The target is a leucine-rich repeat protein from Candidatus Electronema aureum, or possibly one domain of it. The site spans a row of strands, the loops beside them and an adjoining helical region, and the binder is a 123-residue nanobody.

Target sequence: MSKEEALRRIKEAAETGATELNLDFQKLTELPLELFQLTNLTCLALVHNHLTSLPPEIVQLTNLRELWLYGNPLTSPPIEIAYKGIKAIREYFAAAKEGTKE

Starting nanobody: QVQLVESGGGLVQAGGSLRLSCAASGATISTFLMTWFRQAPGKEREFVAAVSASSSFTTYLPSVKGRFTISRDNAKNTVYLQMSSLKPEDTAVYYCGGLSNSDVMLNPTIDYWGQGTQVTVSS

Predicted structure:
Amino acid sequence: MSKEEALRRIKEAAETGATELNLDFQKLTELPLELFQLTNLTCLALVHNHLTSLPPEIVQLTNLRELWLYGNPLTSPPIEIAYKGIKAIREYFAAAKEGTKE
Amino acid sequence: QVQLVESGGGLVQAGGSLRLSCAASGATISTFLMTWFRQAPGKEREFVAAVSASSSFTTYLPSVKGRFTISRDNAKNTVYLQMSSLKPEDTAVYYCGGLSNSDVMLNPTIDYWGQGTQVTVSS
Repeated sequence: MSKEEALRRIKEAAETGATELNLDFQKLTELPLELFQLTNLTCLALVHNHLTSLPPEIVQLTNLRELWLYGNPLTSPPIEIAYKGIKAIREYFAAAKEGTKE
Repeated sequence: QVQLVESGGGLVQAGGSLRLSCAASGATISTFLMTWFRQAPGKEREFVAAVSASSSFTTYLPSVKGRFTISRDNAKNTVYLQMSSLKPEDTAVYYCGGLSNSDVMLNPTIDYWGQGTQVTVSS
């Protein structure tokens, strides 16, 4: 139900070229992969979902200036990294990617 | 020193309206993400609403969406919560919160809290 509404909003944002997307209170346990195609986004709200992690694909949103994550049970990135800002989050995933390549 | 001072609370009948104000001093809040939280007796503080620094992006607790409106007036260094169609379950102390210089909103990322203003909705 809430995943279906999130996908509808993502599709609408893609069709309109939206720069802002609200996915608050959608009971999401993971972010739909379609979200990461919205490279025009500057603001993404995910308040009060059930996200335990942000996927590495979040770094594909290169125009992102505001990310609202309040009320999620995040463990990755660690909260002390995440509240330092989007740059810190991107650096976290860049470091994790380097650590997994051999 | 940044201070947030809430006002506008009081006793109101169910179905009524109140406008809460949160006046800031010690910093200009034009770049802050501003929030309202509330705490009812015996309950944990809960998120009510937030407005982005741009004021074009807002979020609401679902139970208040359509009844409450958060807004800001950067010239007055003040944020508001317009509450309408009030219900007894809206009874709580309402707290204003501010997040400075961060592009990420997280628990517990709120940098500044006010002392709160009591809202009581009688049936």

Numbering is sequential along each chain, not by an antibody scheme. All structures and outcomes here are computed predictions, and real binding may differ.

At the start, the nanobody's CDR2 lies across the strands, from target Glu20 to Trp68, while its framework meets target Phe25 and Tyr70. CDR3 pairs with the backbone of target Leu67, Leu69 and Tyr70 and reaches the helical region around Tyr83.

## Mutant 1: P108G

P108G, in CDR3, is predicted to improve binding greatly and becomes the incumbent. Pro108 has no lasting contact with the target, and Gly108 only grazes target Tyr83, so direct contact explains little. Glycine may let the loop adopt a shape that proline's ring forbids. CDR2 also shifts: binder Ser52, Ala53 and Ser54 gain hydrogen bonds to target Glu66, while binder Ser56 loses its bond to target Glu20.

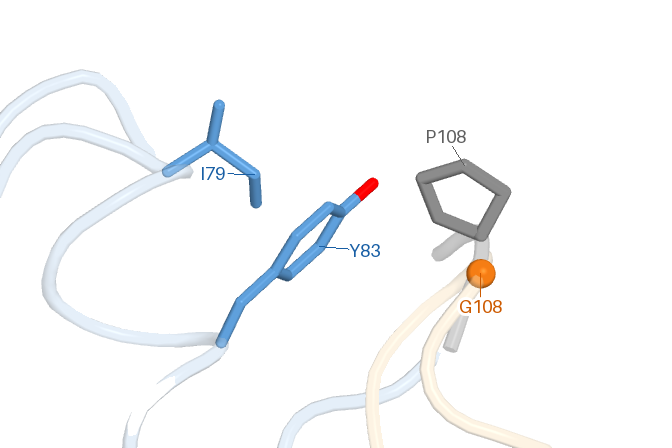
P108G beside target Ile79 and Tyr83, with the old side chain in gray, the new residue in orange and target residues in blue. These views use one predicted model apiece and draw its polar contacts as dashes; the text follows the consensus of the predictions, so the two can differ.

## Mutant 2: N107D

Predicted binding is essentially unchanged by N107D in CDR3, and the incumbent stays. Aspartate resembles asparagine in shape, and likewise rests against target Tyr70 and hydrogen-bonds to the backbone of target Gly71. The added charge and the loss of a backbone bond to target Tyr83 have little net effect.

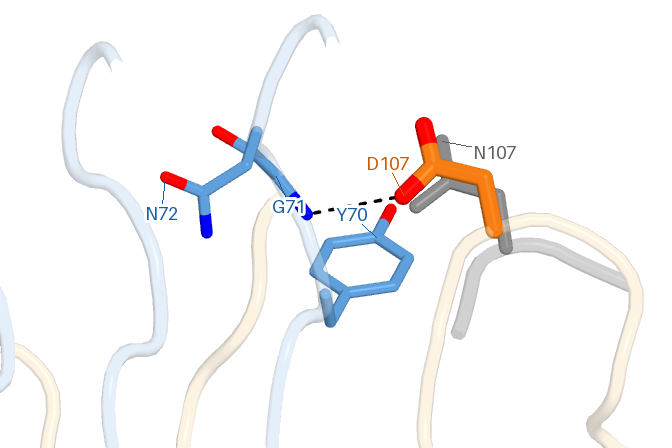
N107D with target Tyr70, Gly71 and Asn72.

## Mutant 3: F57R/T59V

The CDR2 pair F57R/T59V is predicted to impair binding severely and is dropped. Phe57 covers target Glu20, Leu21, Asn22, Cys43, Ala45 and Trp68. Arginine forms a salt bridge with Glu20 but otherwise keeps only Cys43 and Trp68. Val59 reaches target Val47 but lacks the hydroxyl that bonded to target Asp24, and other CDR2 bonds to target Glu20 and Glu66 disappear. The salt bridge apparently cannot repay these losses, though the two mutations' effects cannot be separated.

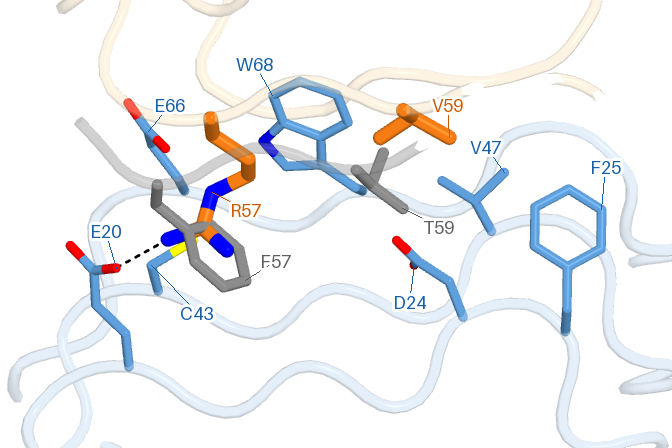
F57R/T59V among target residues including Glu20, Asp24, Cys43, Val47 and Trp68.

## Mutant 4: F57S/L106E

Together, F57S in CDR2 and L106E in CDR3 are predicted to impair binding greatly, so neither is kept. Ser57 hydrogen-bonds to target Glu20 and touches Trp68 but is too small to cover the ring's patch. Glu106 stays against target Leu69, Ile79 and Tyr83 and loses Ala82, placing a charge in largely nonpolar surroundings. Either change could account for the result.

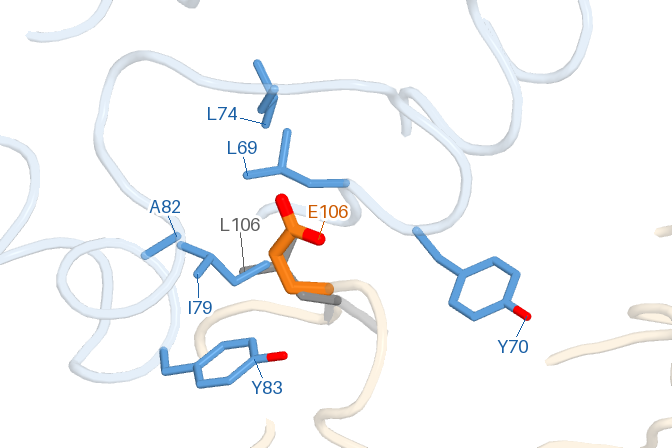
L106E among target Leu69, Tyr70, Leu74, Ile79, Ala82 and Tyr83.

## Mutant 5: M105L/N107D

M105L/N107D, in CDR3, is predicted to improve binding, and both mutations join P108G in the incumbent. Like methionine, Leu105 lies against target Trp68 and Tyr70 while its backbone pairs with target Leu67, Leu69 and Tyr70. Asp107 keeps its Tyr70 contact but loses the hydrogen bonds to target Gly71 and Tyr83, and binder Ser54 adds a bond to target Glu66. Since N107D alone is neutral, leucine is the likelier source of the gain, perhaps because it fills the same space with less flexibility.

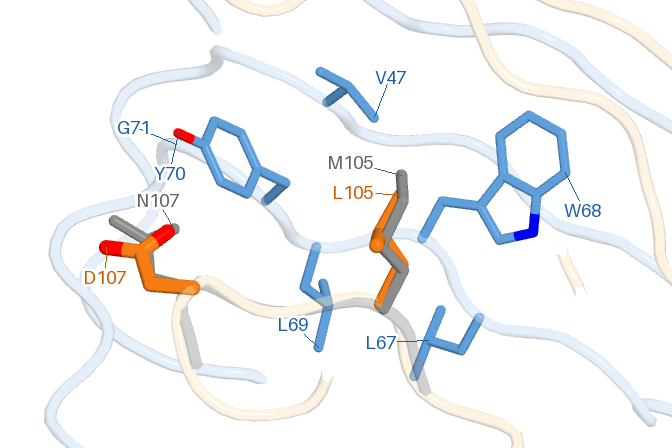
M105L/N107D with target Val47 and the stretch from Leu67 to Gly71.

## Mutant 6: S55L

In CDR2, S55L is predicted to impair binding and is set aside. Ser55 hydrogen-bonds to target Glu20, whereas leucine has no hydroxyl and finds no stable partner. Binder Ser56 takes over the Glu20 bond, but binder Ser52 and Ser54 let go of target Glu66. A small polar residue here seems to help position the loop between these glutamates.

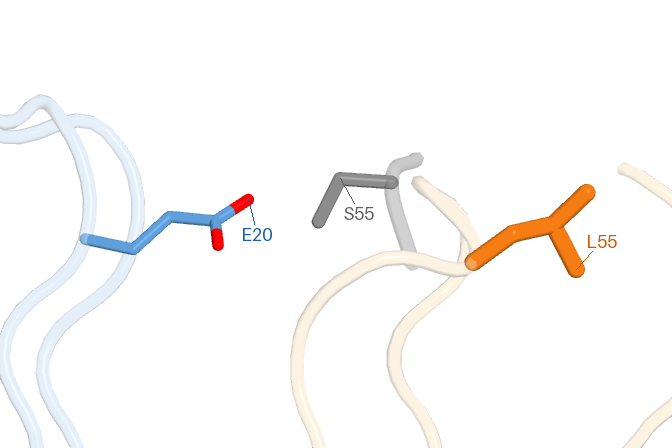
S55L near target Glu20.

## Mutant 7: T59R

The CDR2 mutation T59R is predicted to impair binding sharply, leaving the incumbent in place. Thr59 hydrogen-bonds to target Asn22 and Asp24. Arginine keeps the Asn22 bond and extends to target Ala45, but loses the Asp24 bond and forms no salt bridge in its place. Binder Ser54 also loses its bonds to target Glu66. Threonine's short reach probably suits Asp24 better than a long chain of opposite charge.

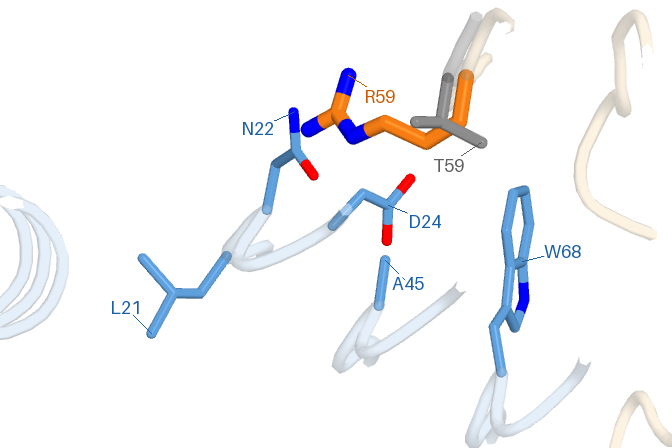
T59R with target Leu21, Asn22, Asp24, Ala45 and Trp68.

## Mutant 8: L106W

L106W, in CDR3, is predicted to impair binding greatly and is not retained. Leucine sits among target Leu69, Ile79, Ala82 and Tyr83. Tryptophan adds contacts with target Leu74, Pro77 and Pro78 but leaves Tyr83, and binder Ser102 gains a bond to the backbone of target Ala82. The bulky ring touches more of the target, yet seems to fit the site less well than leucine.

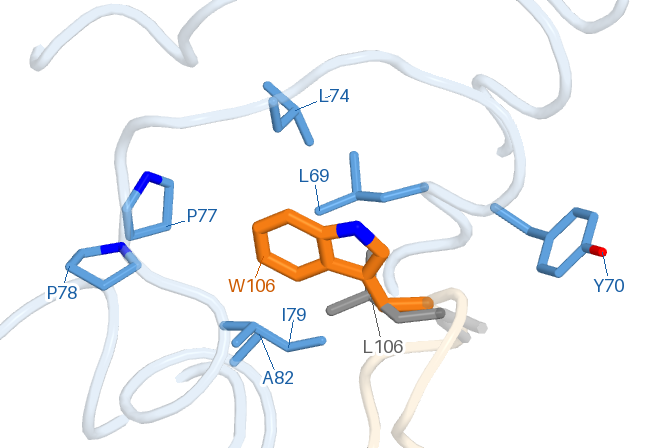
L106W among target residues including Leu69, Leu74, Pro77, Pro78, Ile79 and Ala82.

## Mutant 9: L33F/G108Y

Combining L33F in CDR1 with G108Y in CDR3 is predicted to impair binding severely, and the pair is discarded. Phe33 keeps leucine's contact with target Trp68 and adds Glu66. Tyr108 leans on target Ile79, where glycine only skimmed Tyr83. Binder Thr59 meanwhile stops packing against target Asp24. Added bulk may disturb the fit, but neither mutation is tested alone.

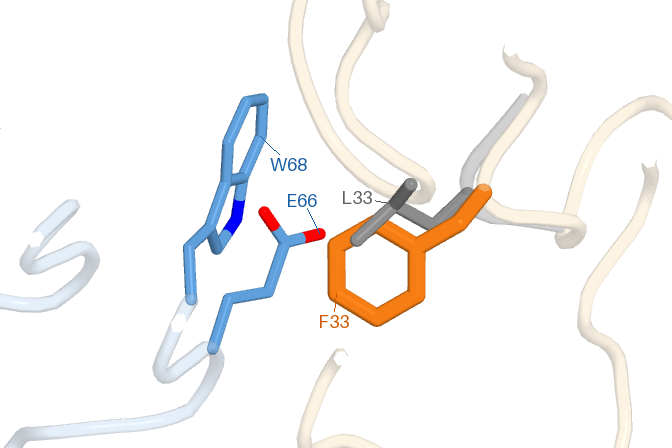
L33F beside target Glu66 and Trp68.

## Mutant 10: G108L

G108L, a single CDR3 mutation, is predicted to impair binding greatly, so glycine stays. Leucine makes fuller contact with target Tyr83 and nothing is lost elsewhere, so the contacts do not explain the drop. With proline and the tyrosine-containing mutant also far behind, this position probably needs glycine's backbone freedom or small size.

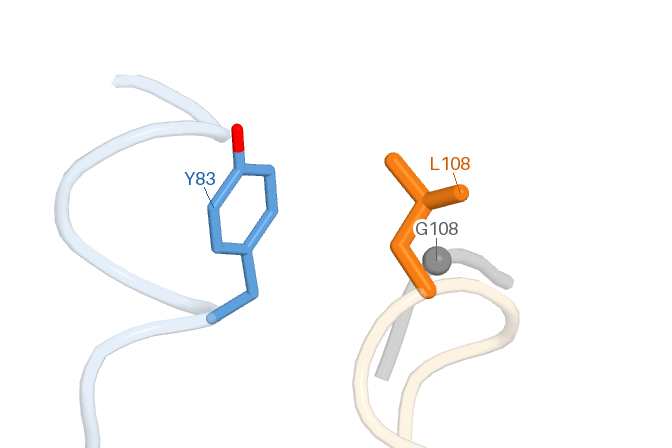
G108L beside target Tyr83.

## Mutant 11: L105Y

Also in CDR3, L105Y is predicted to impair binding strongly and is dropped. Tyrosine preserves leucine's backbone pairing and its contacts with target Trp68 and Tyr70. The differences lie elsewhere: framework Phe47 leaves target Val47, and binder Ala53 and Ser54 lose backbone bonds to target Glu66, though CDR2 gains some other contacts. The ring may need more room than leucine or methionine, nudging the nanobody out of position.

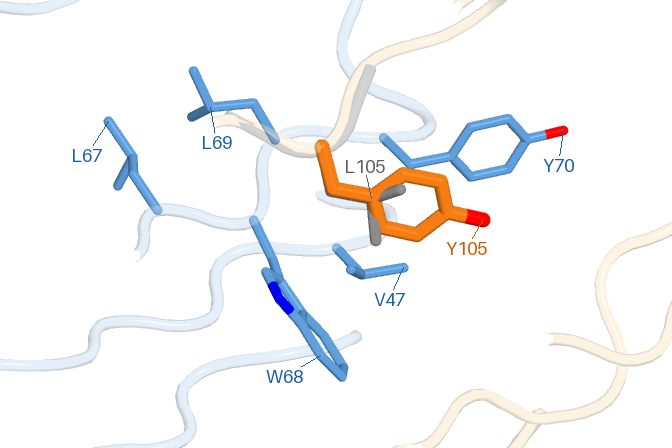
L105Y with target Val47, Leu67, Trp68, Leu69 and Tyr70.

## Mutant 12: V51I

V51I in CDR2 leaves predicted binding about level and is not carried forward. Both side chains merely brush target Trp68, so the extra carbon presumably has little to act on. Binder Ser54 loses its side-chain bond to target Glu66 at no evident cost.

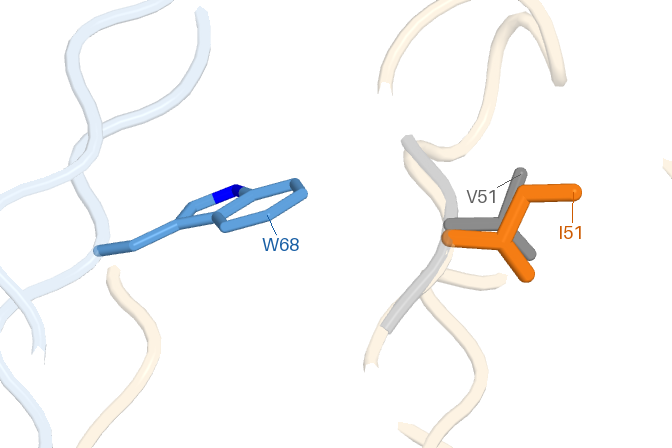
V51I near target Trp68.

## Mutant 13: T109D

The CDR3 mutation T109D is predicted to impair binding greatly, and the incumbent stands. Both residues lie against target Tyr83, but binder Ser102 loses its hydrogen bond to that tyrosine's backbone. CDR2 also loses contacts with target Asp24 and Glu66, while CDR3 gains others. A carboxylate may be poorly accommodated beside the aromatic ring, especially with binder Asp107 close in sequence.

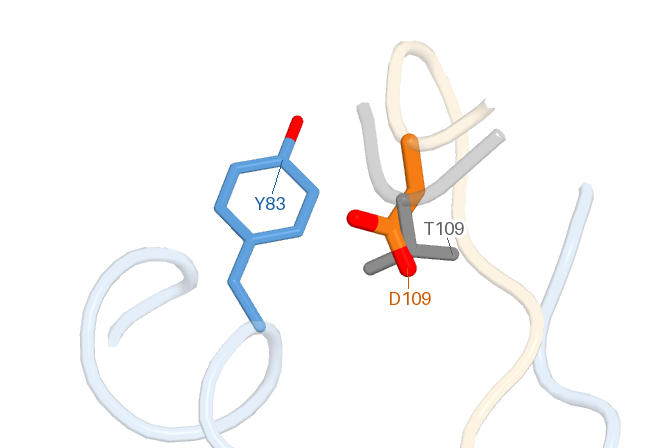
T109D beside target Tyr83.

## Mutant 14: S55N

S55N, in CDR2, is predicted to impair binding, so serine remains. Although polar, asparagine behaves as leucine did: it loses the bond to target Glu20, binder Ser56 steps in, and binder Ser52 and Ser54 release target Glu66. This suggests that serine's size and geometry matter, and that polarity alone is not enough.

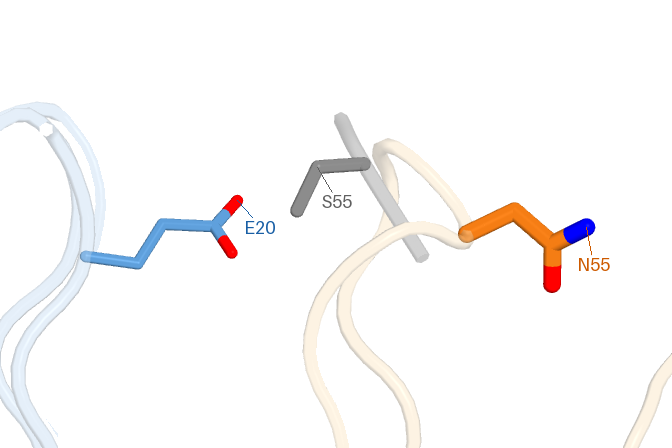
S55N near target Glu20.

## Mutant 15: A53I

Nearby in CDR2, A53I is predicted to impair binding and is not adopted. Isoleucine keeps alanine's backbone bond to target Glu66 and also presses against that glutamate. Binder Ser52 and Ser54 lose their bonds to it, while binder Ser56 bonds to target Glu20. The branched side chain may crowd out the polar partners that better suit a carboxylate.

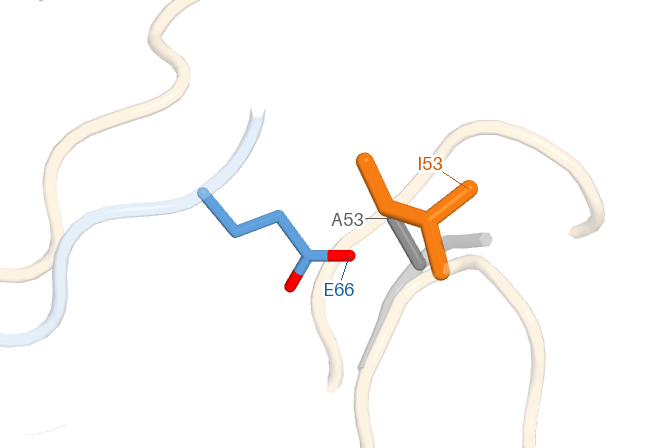
A53I beside target Glu66.

## Mutant 16: T58A

T58A, in CDR2, is predicted to improve binding and enters the incumbent. Thr58 makes only glancing contact with target Asn22 and Trp68, and alanine just skims Trp68. Binder Thr59 trades its hydrogen bond to target Asn22 for packing, and binder Ser54 loses its bonds to target Glu66, which therefore look dispensable. The contacts do not clearly explain the gain, though a smaller residue may let its neighbors settle.

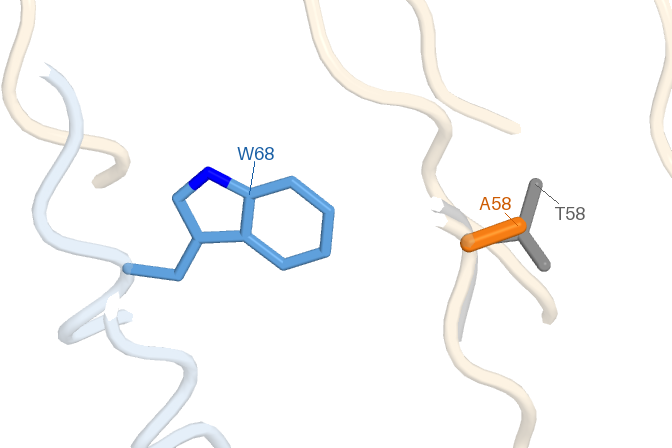
T58A near target Trp68.

## Mutant 17: F57M

F57M, also in CDR2, is predicted to impair binding, and phenylalanine is retained. Methionine still meets target Glu20, Cys43, Ala45 and Trp68 but misses Leu21 and Asn22, and binder Thr59 also stops packing against Asn22. As with arginine and serine, coverage shrinks, suggesting that this patch prefers a broad, flat ring.

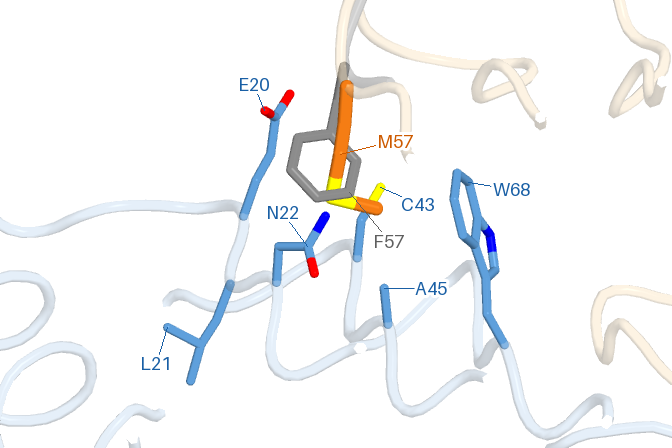
F57M with target Glu20, Leu21, Asn22, Cys43, Ala45 and Trp68.

## The resulting design

The best design is P108G/M105L/N107D/T58A. It is predicted to bind far better than the starting nanobody, and its interface is modelled with confidence.

Final sequence: QVQLVESGGGLVQAGGSLRLSCAASGATISTFLMTWFRQAPGKEREFVAAVSASSSFATYLPSVKGRFTISRDNAKNTVYLQMSSLKPEDTAVYYCGGLSNSDVLLDGTIDYWGQGTQVTVSS

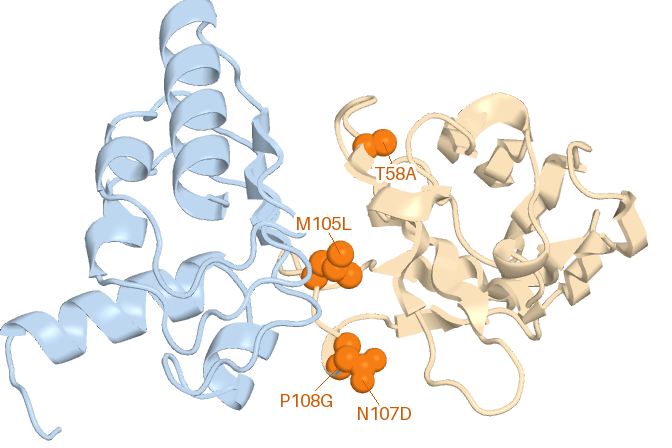
The final complex, with the target in pale blue, the binder in pale orange and side chains that differ from the start as orange spheres.

## What this target wants

The predictions favor a binder that surrounds target Trp68 and Tyr70 with nonpolar side chains and pairs its CDR3 backbone with target Leu67, Leu69 and Tyr70. In CDR3, they favor leucine at 105 against those rings, leucine at 106 against the helical region, glycine at 108 and threonine over aspartate at 109. Position 107 accepts asparagine or aspartate.

In CDR2, they favor Phe57 spread across the strands, with short hydroxyl side chains facing the target's acids: binder Ser52, Ser55 and Thr59 for target Glu66, Glu20 and Asp24, respectively. Alanine is preferred at binder positions 53 and 58.

They disfavor large aromatics at binder positions 105 and 106 and added bulk at 53, 55 and 108. Every mutant with a charge at 57, 59, 106 or 109 also fares poorly, although those at 57 and 106 come paired with other mutations. On this surface, a larger side chain often adds contacts while lowering predicted binding.